Mutations in an antibody Fv directed at a Hymenobacter response regulator receiver protein

The target was a response regulator receiver protein from Hymenobacter.

Target sequence: MLLEDIVTPRLLTCAIIDDDEINRLTLQHCIGLTSSLHLIASLKGGVEGLNFFSLGRRVDVLFLDVEMPDLNGIEMIRLVPEPPEVIFTTAYESFGMEAYELNIADYLVKPFSYGRFQQAVQRAAERLHPALPVKLDLRQ

Starting Fv, with its heavy chain (HC) and light chain (LC) each numbered sequentially: VH: QVQLVQSGAEVKKPGASVKVSCKAFGYTFTHHNIHWVRQAPGQGLEWVGWINPQSGATHYAQKFQGRVTMTRDTSISTAYMELSRLRSDDTAVYYCARRLRPRYGLDIWGQGTMVTVSS VL: DIQMTQSPSSVSASVGDRVTIACRASESVYDSLNWYQQRPGKAPQLLIYAADYLASGVPSRFSGSGSGTDFTLTINSLQPEDFATYYCQQDQIDPLTFGGGTKLEIK

Predicted structure:
Amino acid sequence: MLLEDIVTPRLLTCAIIDDDEINRLTLQHCIGLTSSLHLIASLKGGVEGLNFFSLGRRVDVLFLDVEMPDLNGIEMIRLVPEPPEVIFTTAYESFGMEAYELNIADYLVKPFSYGRFQQAVQRAAERLHPALPVKLDLRQ
Amino acid sequence: QVQLVQSGAEVKKPGASVKVSCKAFGYTFTHHNIHWVRQAPGQGLEWVGWINPQSGATHYAQKFQGRVTMTRDTSISTAYMELSRLRSDDTAVYYCARRLRPRYGLDIWGQGTMVTVSS
Amino acid sequence: DIQMTQSPSSVSASVGDRVTIACRASESVYDSLNWYQQRPGKAPQLLIYAADYLASGVPSRFSGSGSGTDFTLTINSLQPEDFATYYCQQDQIDPLTFGGGTKLEIK
Repeated sequence: MLLEDIVTPRLLTCAIIDDDEINRLTLQHCIGLTSSLHLIASLKGGVEGLNFFSLGRRVDVLFLDVEMPDLNGIEMIRLVPEPPEVIFTTAYESFGMEAYELNIADYLVKPFSYGRFQQAVQRAAERLHPALPVKLDLRQ
Repeated sequence: QVQLVQSGAEVKKPGASVKVSCKAFGYTFTHHNIHWVRQAPGQGLEWVGWINPQSGATHYAQKFQGRVTMTRDTSISTAYMELSRLRSDDTAVYYCARRLRPRYGLDIWGQGTMVTVSS
Repeated sequence: DIQMTQSPSSVSASVGDRVTIACRASESVYDSLNWYQQRPGKAPQLLIYAADYLASGVPSRFSGSGSGTDFTLTINSLQPEDFATYYCQQDQIDPLTFGGGTKLEIK
């Protein structure tokens, strides 16, 4: 067990919110290739996403489509009471200014490579445990 | 410097209501949810619910639905929990606690408010 | 609701001992498991968050481990001030639920 803890990646829970089925399937595939991630939910829109979090559910990382017709991703995340680390997905390269104001982990311009996906996940993971010093962590 | 200060002990009769206050110091009140947790004498900890001070949104444990109301006044950085139709088994210390952010646990706790319900 | 089961309910140990407290969740909470210390007459204090991260100001003799459903709090080289009750708590999904507590008594 101890040796497995040393070499085993920390498992991060995640969710997808995207109104496009192909985008959800692409993200599900990328998550499935990524041993450090476990998918909790794959949701079809901003209202469904807001309801998911309003029920007190938590994930470590959220892949969130910005361009959703019912409630866009930026509007949705502002309403989430305890937001996770967010990776926006977007079709537009110049969307970053609002993302910076929300202090999100990263954003992925669609279509994205698996390598770019992994980089975004790494950024989110690095943000999850920054604030309190840990003198000794045997799992790292 | 960061602390939560609660109102004083209360003694109530069955059927009454109680409203406990929780004033925040040393941080931006609206940026962090306030949770309420109670502890009956000699017993463990029981979650009552939370309030988002920015939006006013709340979530309550099912056991307290219909009897608890959580509110806040952002101008004085204070959260409130009101519990109505009190019963003897509501006798407990009621704590407010801050959650710094997801995955951090409840990092700052108030000193607790003893609520005694007796006839 | 996710039930949290702690064992043992109480333990007696001497200064300098190593103490291990177990916590089991009725379903996976991944790493969303916190530990609190409560000294008599005081509010709980956060010790460990996210299974194995020390909260600010917590001595390094405290450590956490586990993921999924089985978690452990370890106190190395027990000190007199460690006399307290210890609670685990999951925050994966509301309602937040606590274990029943483990009372640590110093011999």

All structures and binding effects described here were predicted by computation, and none was measured.

The first design carried serine in place of LC Tyr30, in CDR-L1, and the predicted verdict was an impaired binder. The tyrosine had rested against target Thr13, His38 and Ile40 and hydrogen-bonded to His38. The variant could not be placed reliably on the target, so loss of those contacts was only a likely explanation. The starting design remained the running best.

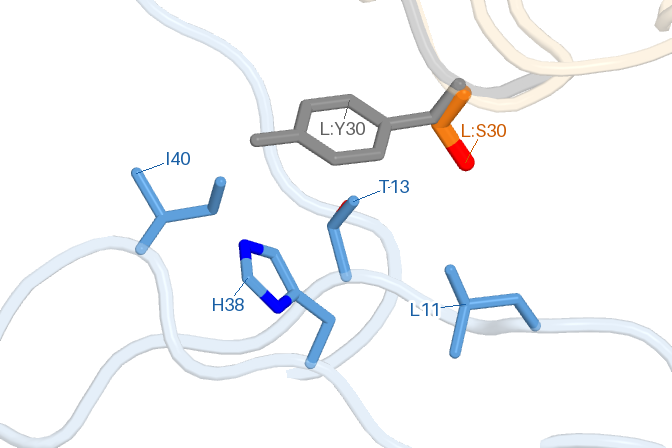
Serine (orange) in place of LC Tyr30 (gray), with the variant overlaid on the earlier pose near target Thr13, His38 and Ile40 (blue). These views use one predicted model apiece and draw its polar contacts as dashes; the discussion ignores those that don't recur across predictions.

Given serine in place of LC Tyr53, in CDR-L2, predicted binding dropped. The tyrosine had lain against target Arg10 and His129, both of which offer flat groups suited to an aromatic ring. Serine was probably too small to do the same, although its binding geometry was uncertain. Tyrosine was retained.

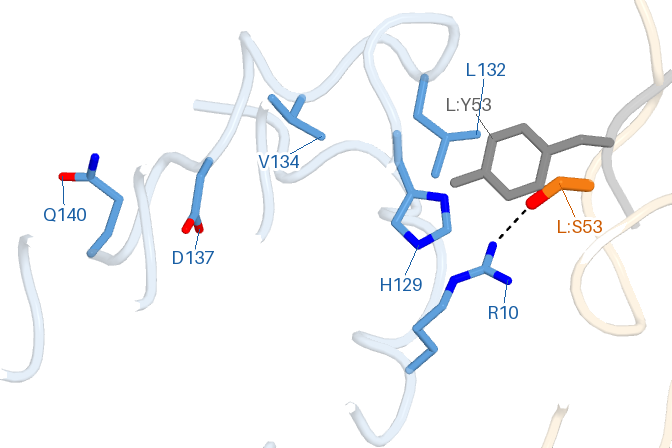
Serine in place of LC Tyr53, with target Arg10, His129 and Leu132.

With tryptophan in place of HC Asn52, in CDR-H2, modelled binding was far better than that of the running best. Asparagine had only grazed target Pro81, whereas tryptophan packed against both Pro81 and Glu82. The Fv also shifted, and HC Asn33 gained a hydrogen bond to target Glu82. Burial of the proline under the broad indole ring plausibly contributed to the gain. This design became the running best.

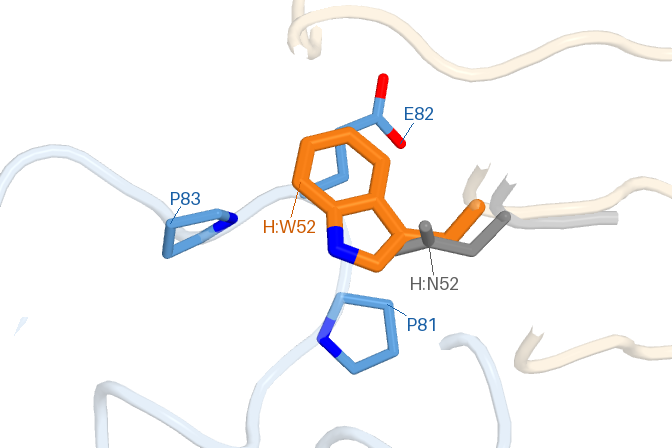
Tryptophan in place of HC Asn52, with target Pro81, Glu82 and Pro83.

With glycine in place of HC Arg101, in CDR-H3, the Fv was predicted to outbind the running best. Arginine had formed a salt bridge with target Glu85 and a hydrogen bond to the backbone of target Arg127, while glycine made no lasting contact. The Fv moved, however, so that HC Trp52 exchanged target Glu82 for Leu79 and Val80, and HC Arg99 settled against that glutamate. Removing the long side chain may have allowed a fit worth more than the lost polar bonds. The mutation was carried forward.

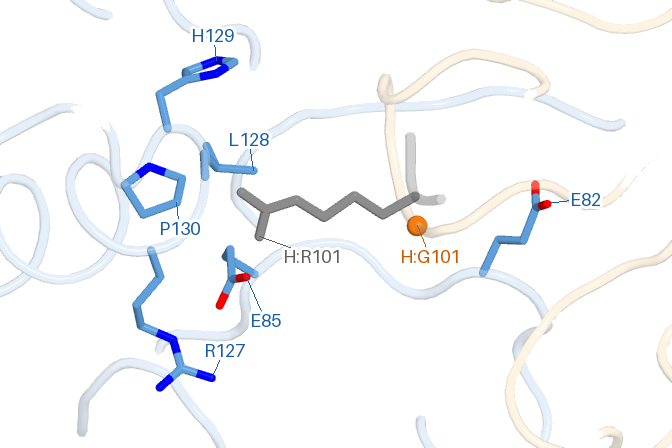
Glycine in place of HC Arg101, with target Glu82, Glu85 and Arg127.

Threonine in place of LC Tyr30 gave a severely impaired binder in the prediction. Tyrosine had spanned target Thr13, His38 and Ile40, but threonine reached only Thr13. Elsewhere, HC Trp52 lost target Leu79 and Val80. Together with the serine design, this suggested that the site needed the reach of a ring, for which a small hydroxyl side chain was no substitute. The mutation was discarded.

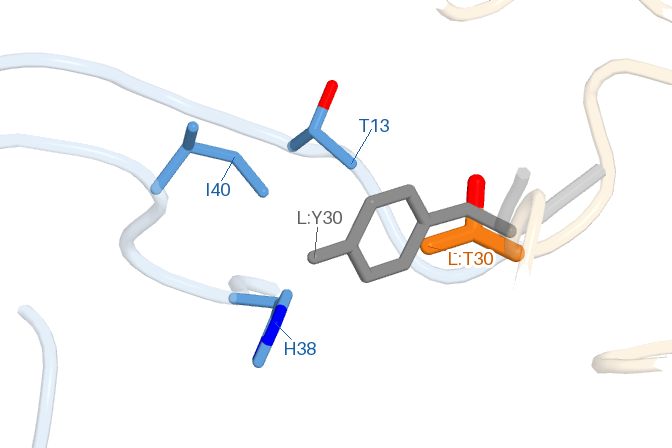
Threonine in place of LC Tyr30, with target Thr13, His38 and Ile40.

Given phenylalanine in place of HC Arg103, in CDR-H3, computed binding fell sharply. Arginine had lain against target Asp60 and formed a salt bridge with it. Phenylalanine instead touched target Arg10, His129 and Leu132, and this new packing apparently could not repay the loss of the charge pair. The running best was unchanged.

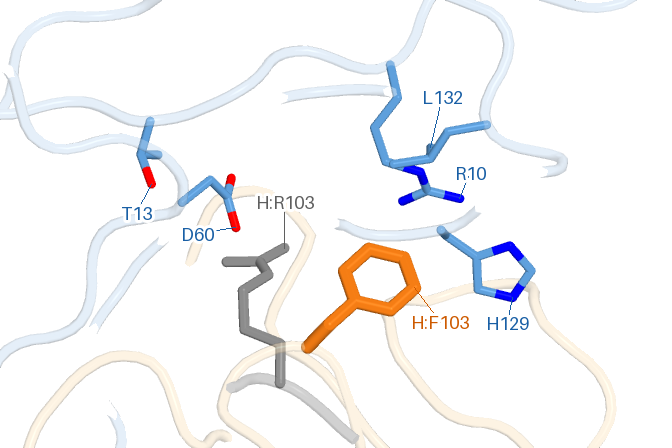
Phenylalanine in place of HC Arg103, with target Arg10, Asp60, His129 and Leu132.

With glycine in place of LC Asp52, in CDR-L2, expected binding was about on par with that of the running best. The aspartate's salt bridge to target Arg10 disappeared, and glycine supplied no stable contact. The bridge may have been dispensable because several other LC residues also engaged that arginine. The mutation was not adopted.

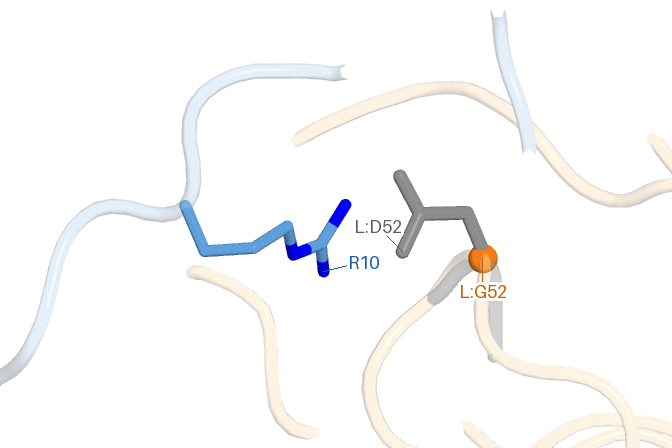
Glycine in place of LC Asp52, with the earlier binder overlaid on the new pose near target Arg10.

With glutamine in place of LC Asp94, in CDR-L3, the Fv was predicted to underperform the running best by a wide margin. Glutamine preserved the packing and the backbone-to-backbone hydrogen bond with target Gly56, but lost the salt bridge to target Arg58. LC Asp91 picked up a bridge to that arginine, while HC Trp52 lost target Leu79 and LC Tyr30 lost target Ile40. A negative charge at this particular position therefore seemed important, and aspartate stayed.

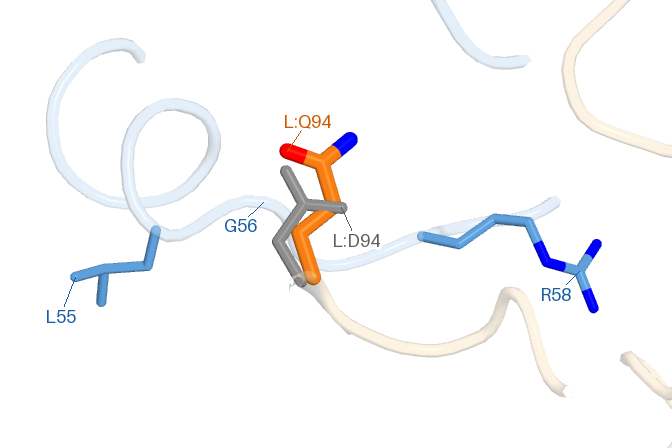
Glutamine in place of LC Asp94, with target Leu55, Gly56 and Arg58.

For aspartate in place of HC Arg103, the computed verdict was a greatly impaired binder. The salt bridge with target Asp60 gave way to two negative charges close together. The new residue touched target His129 and made a backbone hydrogen bond with it, but lost attraction and added repulsion probably outweighed both. The design was set aside.

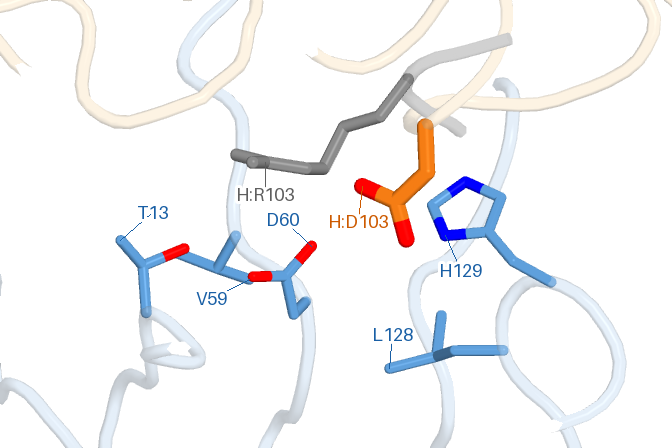
Aspartate in place of HC Arg103, with target Asp60 and His129.

Given tyrosine in place of HC Trp52, modelled binding dropped. Tryptophan had covered target Leu79, Val80 and Pro81, whereas tyrosine held only Pro81. A single ring appeared too small to cover this hydrophobic stretch, and tryptophan was kept.

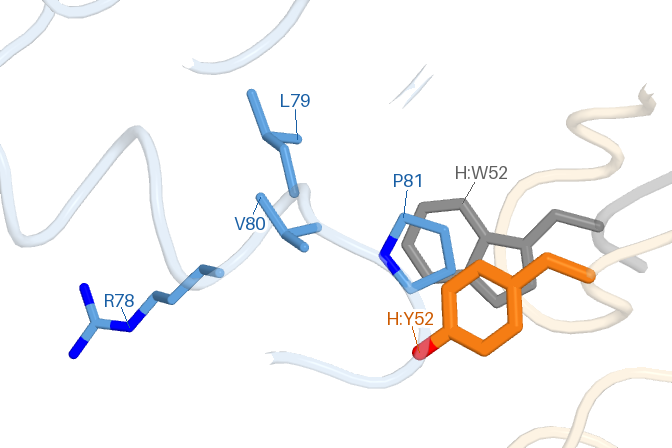
Tyrosine in place of HC Trp52, with target Leu79, Val80 and Pro81.

With asparagine in place of HC Pro102, in CDR-H3, predicted binding was better than that of the running best. Proline had leaned on target Glu82, while asparagine hydrogen-bonded to the backbone of target Val59. A compact polar side chain probably suited this site because it could reach the backbone without crowding its neighbours. The design became the running best.

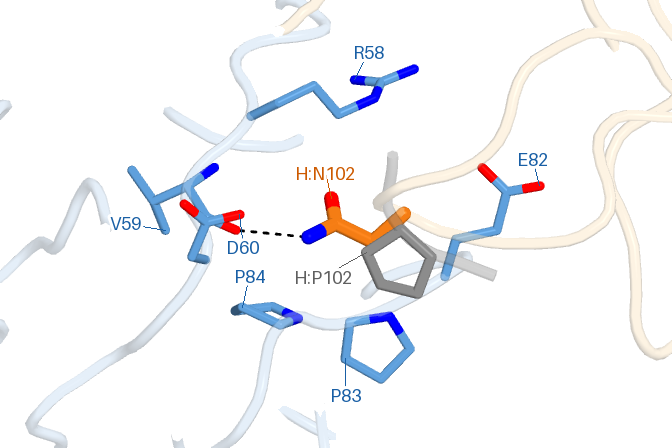
Asparagine in place of HC Pro102, with target Arg58, Val59 and Glu82.

With tyrosine in place of HC Asn102, the Fv was expected to underperform the running best. The ring lay against target Arg58, but the hydrogen bond to target Val59 was gone. Added bulk seemed a poor exchange for a small, well-placed polar group, and asparagine remained.

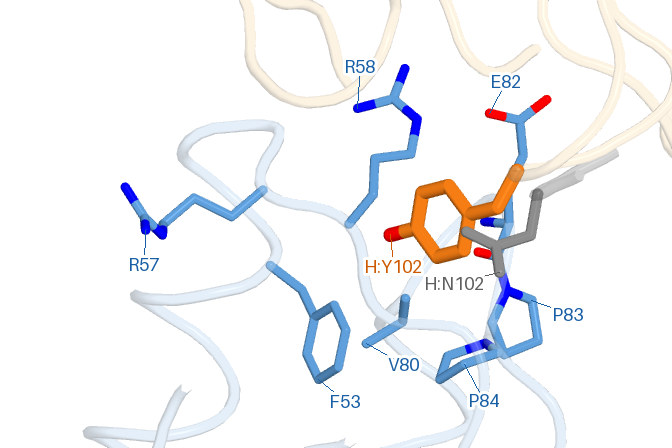
Tyrosine in place of HC Asn102, with target Arg58, Glu82 and Pro84.

Lysine in place of HC Arg103 yielded a binder predicted to be improved. In the running best, arginine had bridged to target Asp60 and touched Leu128, but had also sat near the positive charge of target Arg10. Lysine kept the bridge, avoided that close approach and packed against target Arg58. In addition, HC Tyr104 came to rest on target His129 and hydrogen-bonded to its backbone. Reduced repulsion and the added contacts may both have helped. The mutation was carried forward.

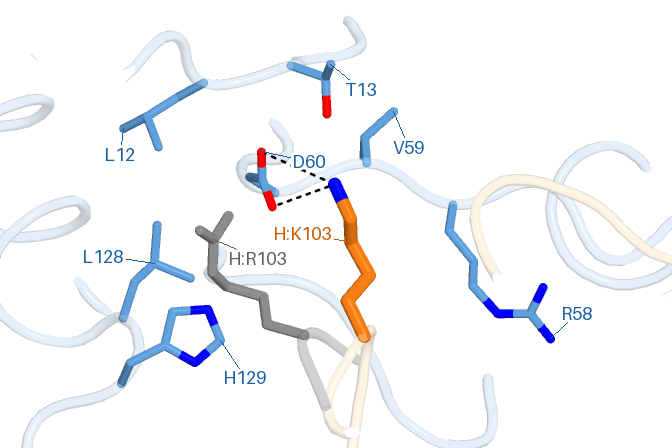
Lysine in place of HC Arg103, with target Arg58, Asp60, Leu128 and His129.

Given histidine in place of HC Asn102, computed binding declined. Histidine preserved the hydrogen bond to target Val59 and added packing against target Glu82 and Pro84. However, HC Lys103 lost target Arg58, and HC Tyr104 lost its hold on target His129. The hydrogen bond alone was thus apparently insufficient, and the larger ring may have unsettled the rest of the loop. Asparagine was retained.

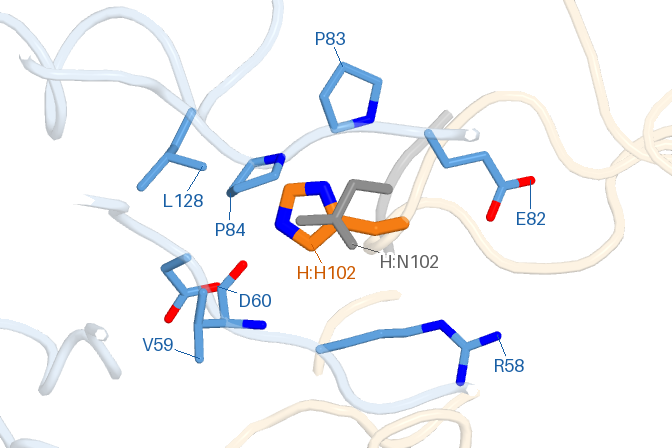
Histidine in place of HC Asn102, with target Arg58, Val59, Glu82 and Pro84.

With tyrosine in place of HC Asn33, in CDR-H1, modelled binding was far worse than that of the running best. Asparagine had touched target Glu82, and tyrosine reached Pro81 as well. The Fv shifted, drawing HC Trp52 off target Leu79 and Val80 and HC Lys103 off target Arg58. The ring may have competed with the tryptophan for space around the proline. The mutation was discarded.

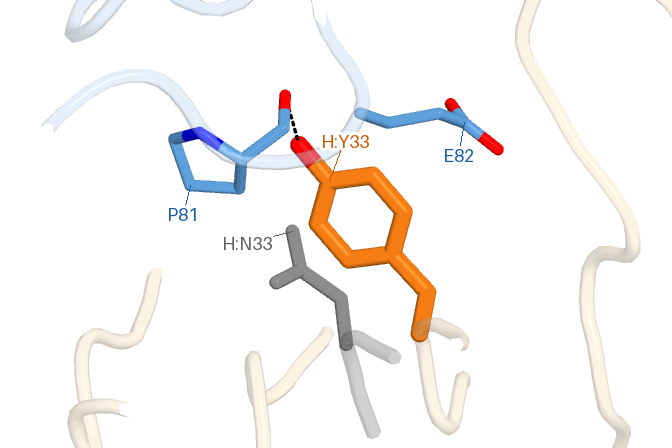
Tyrosine in place of HC Asn33, with target Pro81 and Glu82.

With tryptophan in place of LC Asp94, the Fv was predicted to fall short of the running best. Tryptophan spread over target Ser54, Leu55 and Gly56, but gave up the salt bridge to Arg58 and the backbone hydrogen bond with Gly56. HC Arg99 and LC Asp91 also lost contacts with target Arg58, and HC His59 came away from target Leu55. As with glutamine, a neutral residue seemed unable to replace the acid, which was kept.

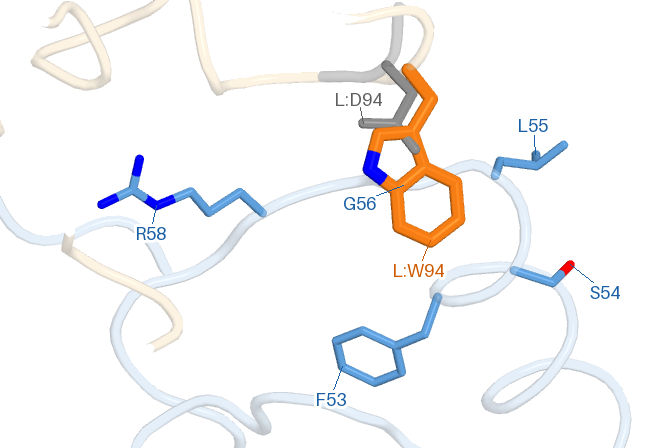
Tryptophan in place of LC Asp94, with target Ser54, Leu55, Gly56 and Arg58.

For phenylalanine in place of LC Tyr49, a framework residue, the predicted verdict was a roughly equivalent binder. Tyrosine had touched target His129, whereas phenylalanine made no persistent contact, and HC Tyr104 lost its hydrogen bond to the backbone of that histidine. These interactions apparently contributed little by themselves. The mutation was not adopted.

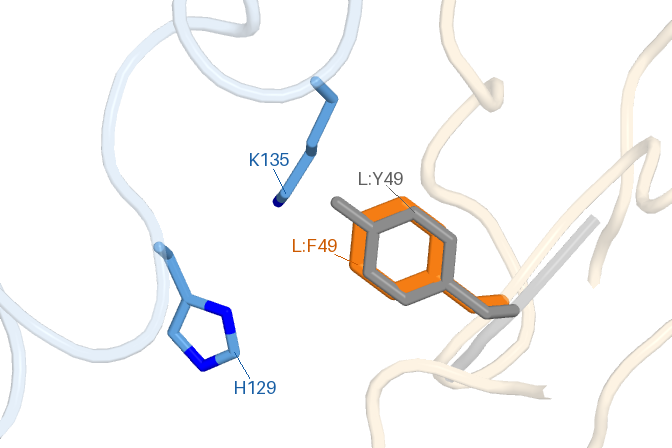
Phenylalanine in place of LC Tyr49, with target His129 and Lys135.

The best design overall carried tryptophan in place of HC Asn52, glycine in place of HC Arg101, asparagine in place of HC Pro102 and lysine in place of HC Arg103, with the LC unchanged. It was predicted to bind far better than the starting design, and its interface was modelled with confidence.

Final sequence: VH: QVQLVQSGAEVKKPGASVKVSCKAFGYTFTHHNIHWVRQAPGQGLEWVGWIWPQSGATHYAQKFQGRVTMTRDTSISTAYMELSRLRSDDTAVYYCARRLGNKYGLDIWGQGTMVTVSS VL: DIQMTQSPSSVSASVGDRVTIACRASESVYDSLNWYQQRPGKAPQLLIYAADYLASGVPSRFSGSGSGTDFTLTINSLQPEDFATYYCQQDQIDPLTFGGGTKLEIK

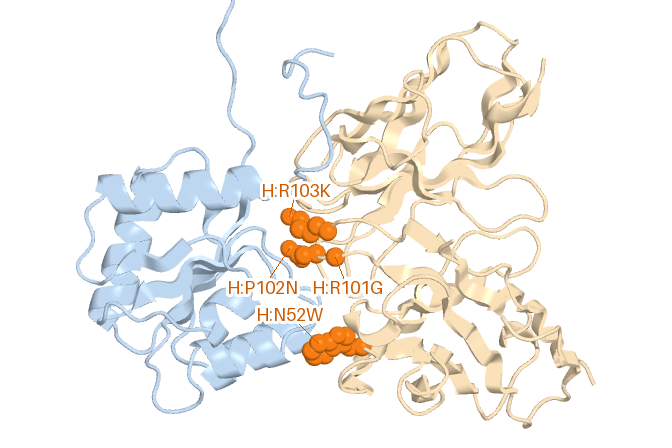
The whole final complex, with the target in pale blue, the binder in pale orange and the side chains that differ from the start as orange spheres.

Overall, the predictions favored large aromatic residues on separate patches of this target, combined with well-placed charges. Tryptophan at HC 52 covered target Leu79 to Pro81, tyrosine at LC 30 spanned target Thr13, His38 and Ile40, and tyrosine at LC 53 lay against target Arg10 and His129. Target Arg58 was best served by aspartate at LC 94, alongside backbone hydrogen bonds from CDR-L3. Target Asp60 called for a positive charge at HC 103, where lysine was preferred to arginine. Compact residues were favored at HC 33 (asparagine), HC 101 (glycine) and HC 102 (asparagine, bonded to the backbone of target Val59), while LC 49 and LC 52 each tolerated the one mutation tried.

The predictions disfavored shrinking the aromatic residues at HC 52, LC 30 and LC 53, neutralizing LC 94, neutralizing or reversing HC 103, and placing aromatic rings at HC 33 or HC 102. At those last two positions, new local packing did not make up for the contacts lost with it.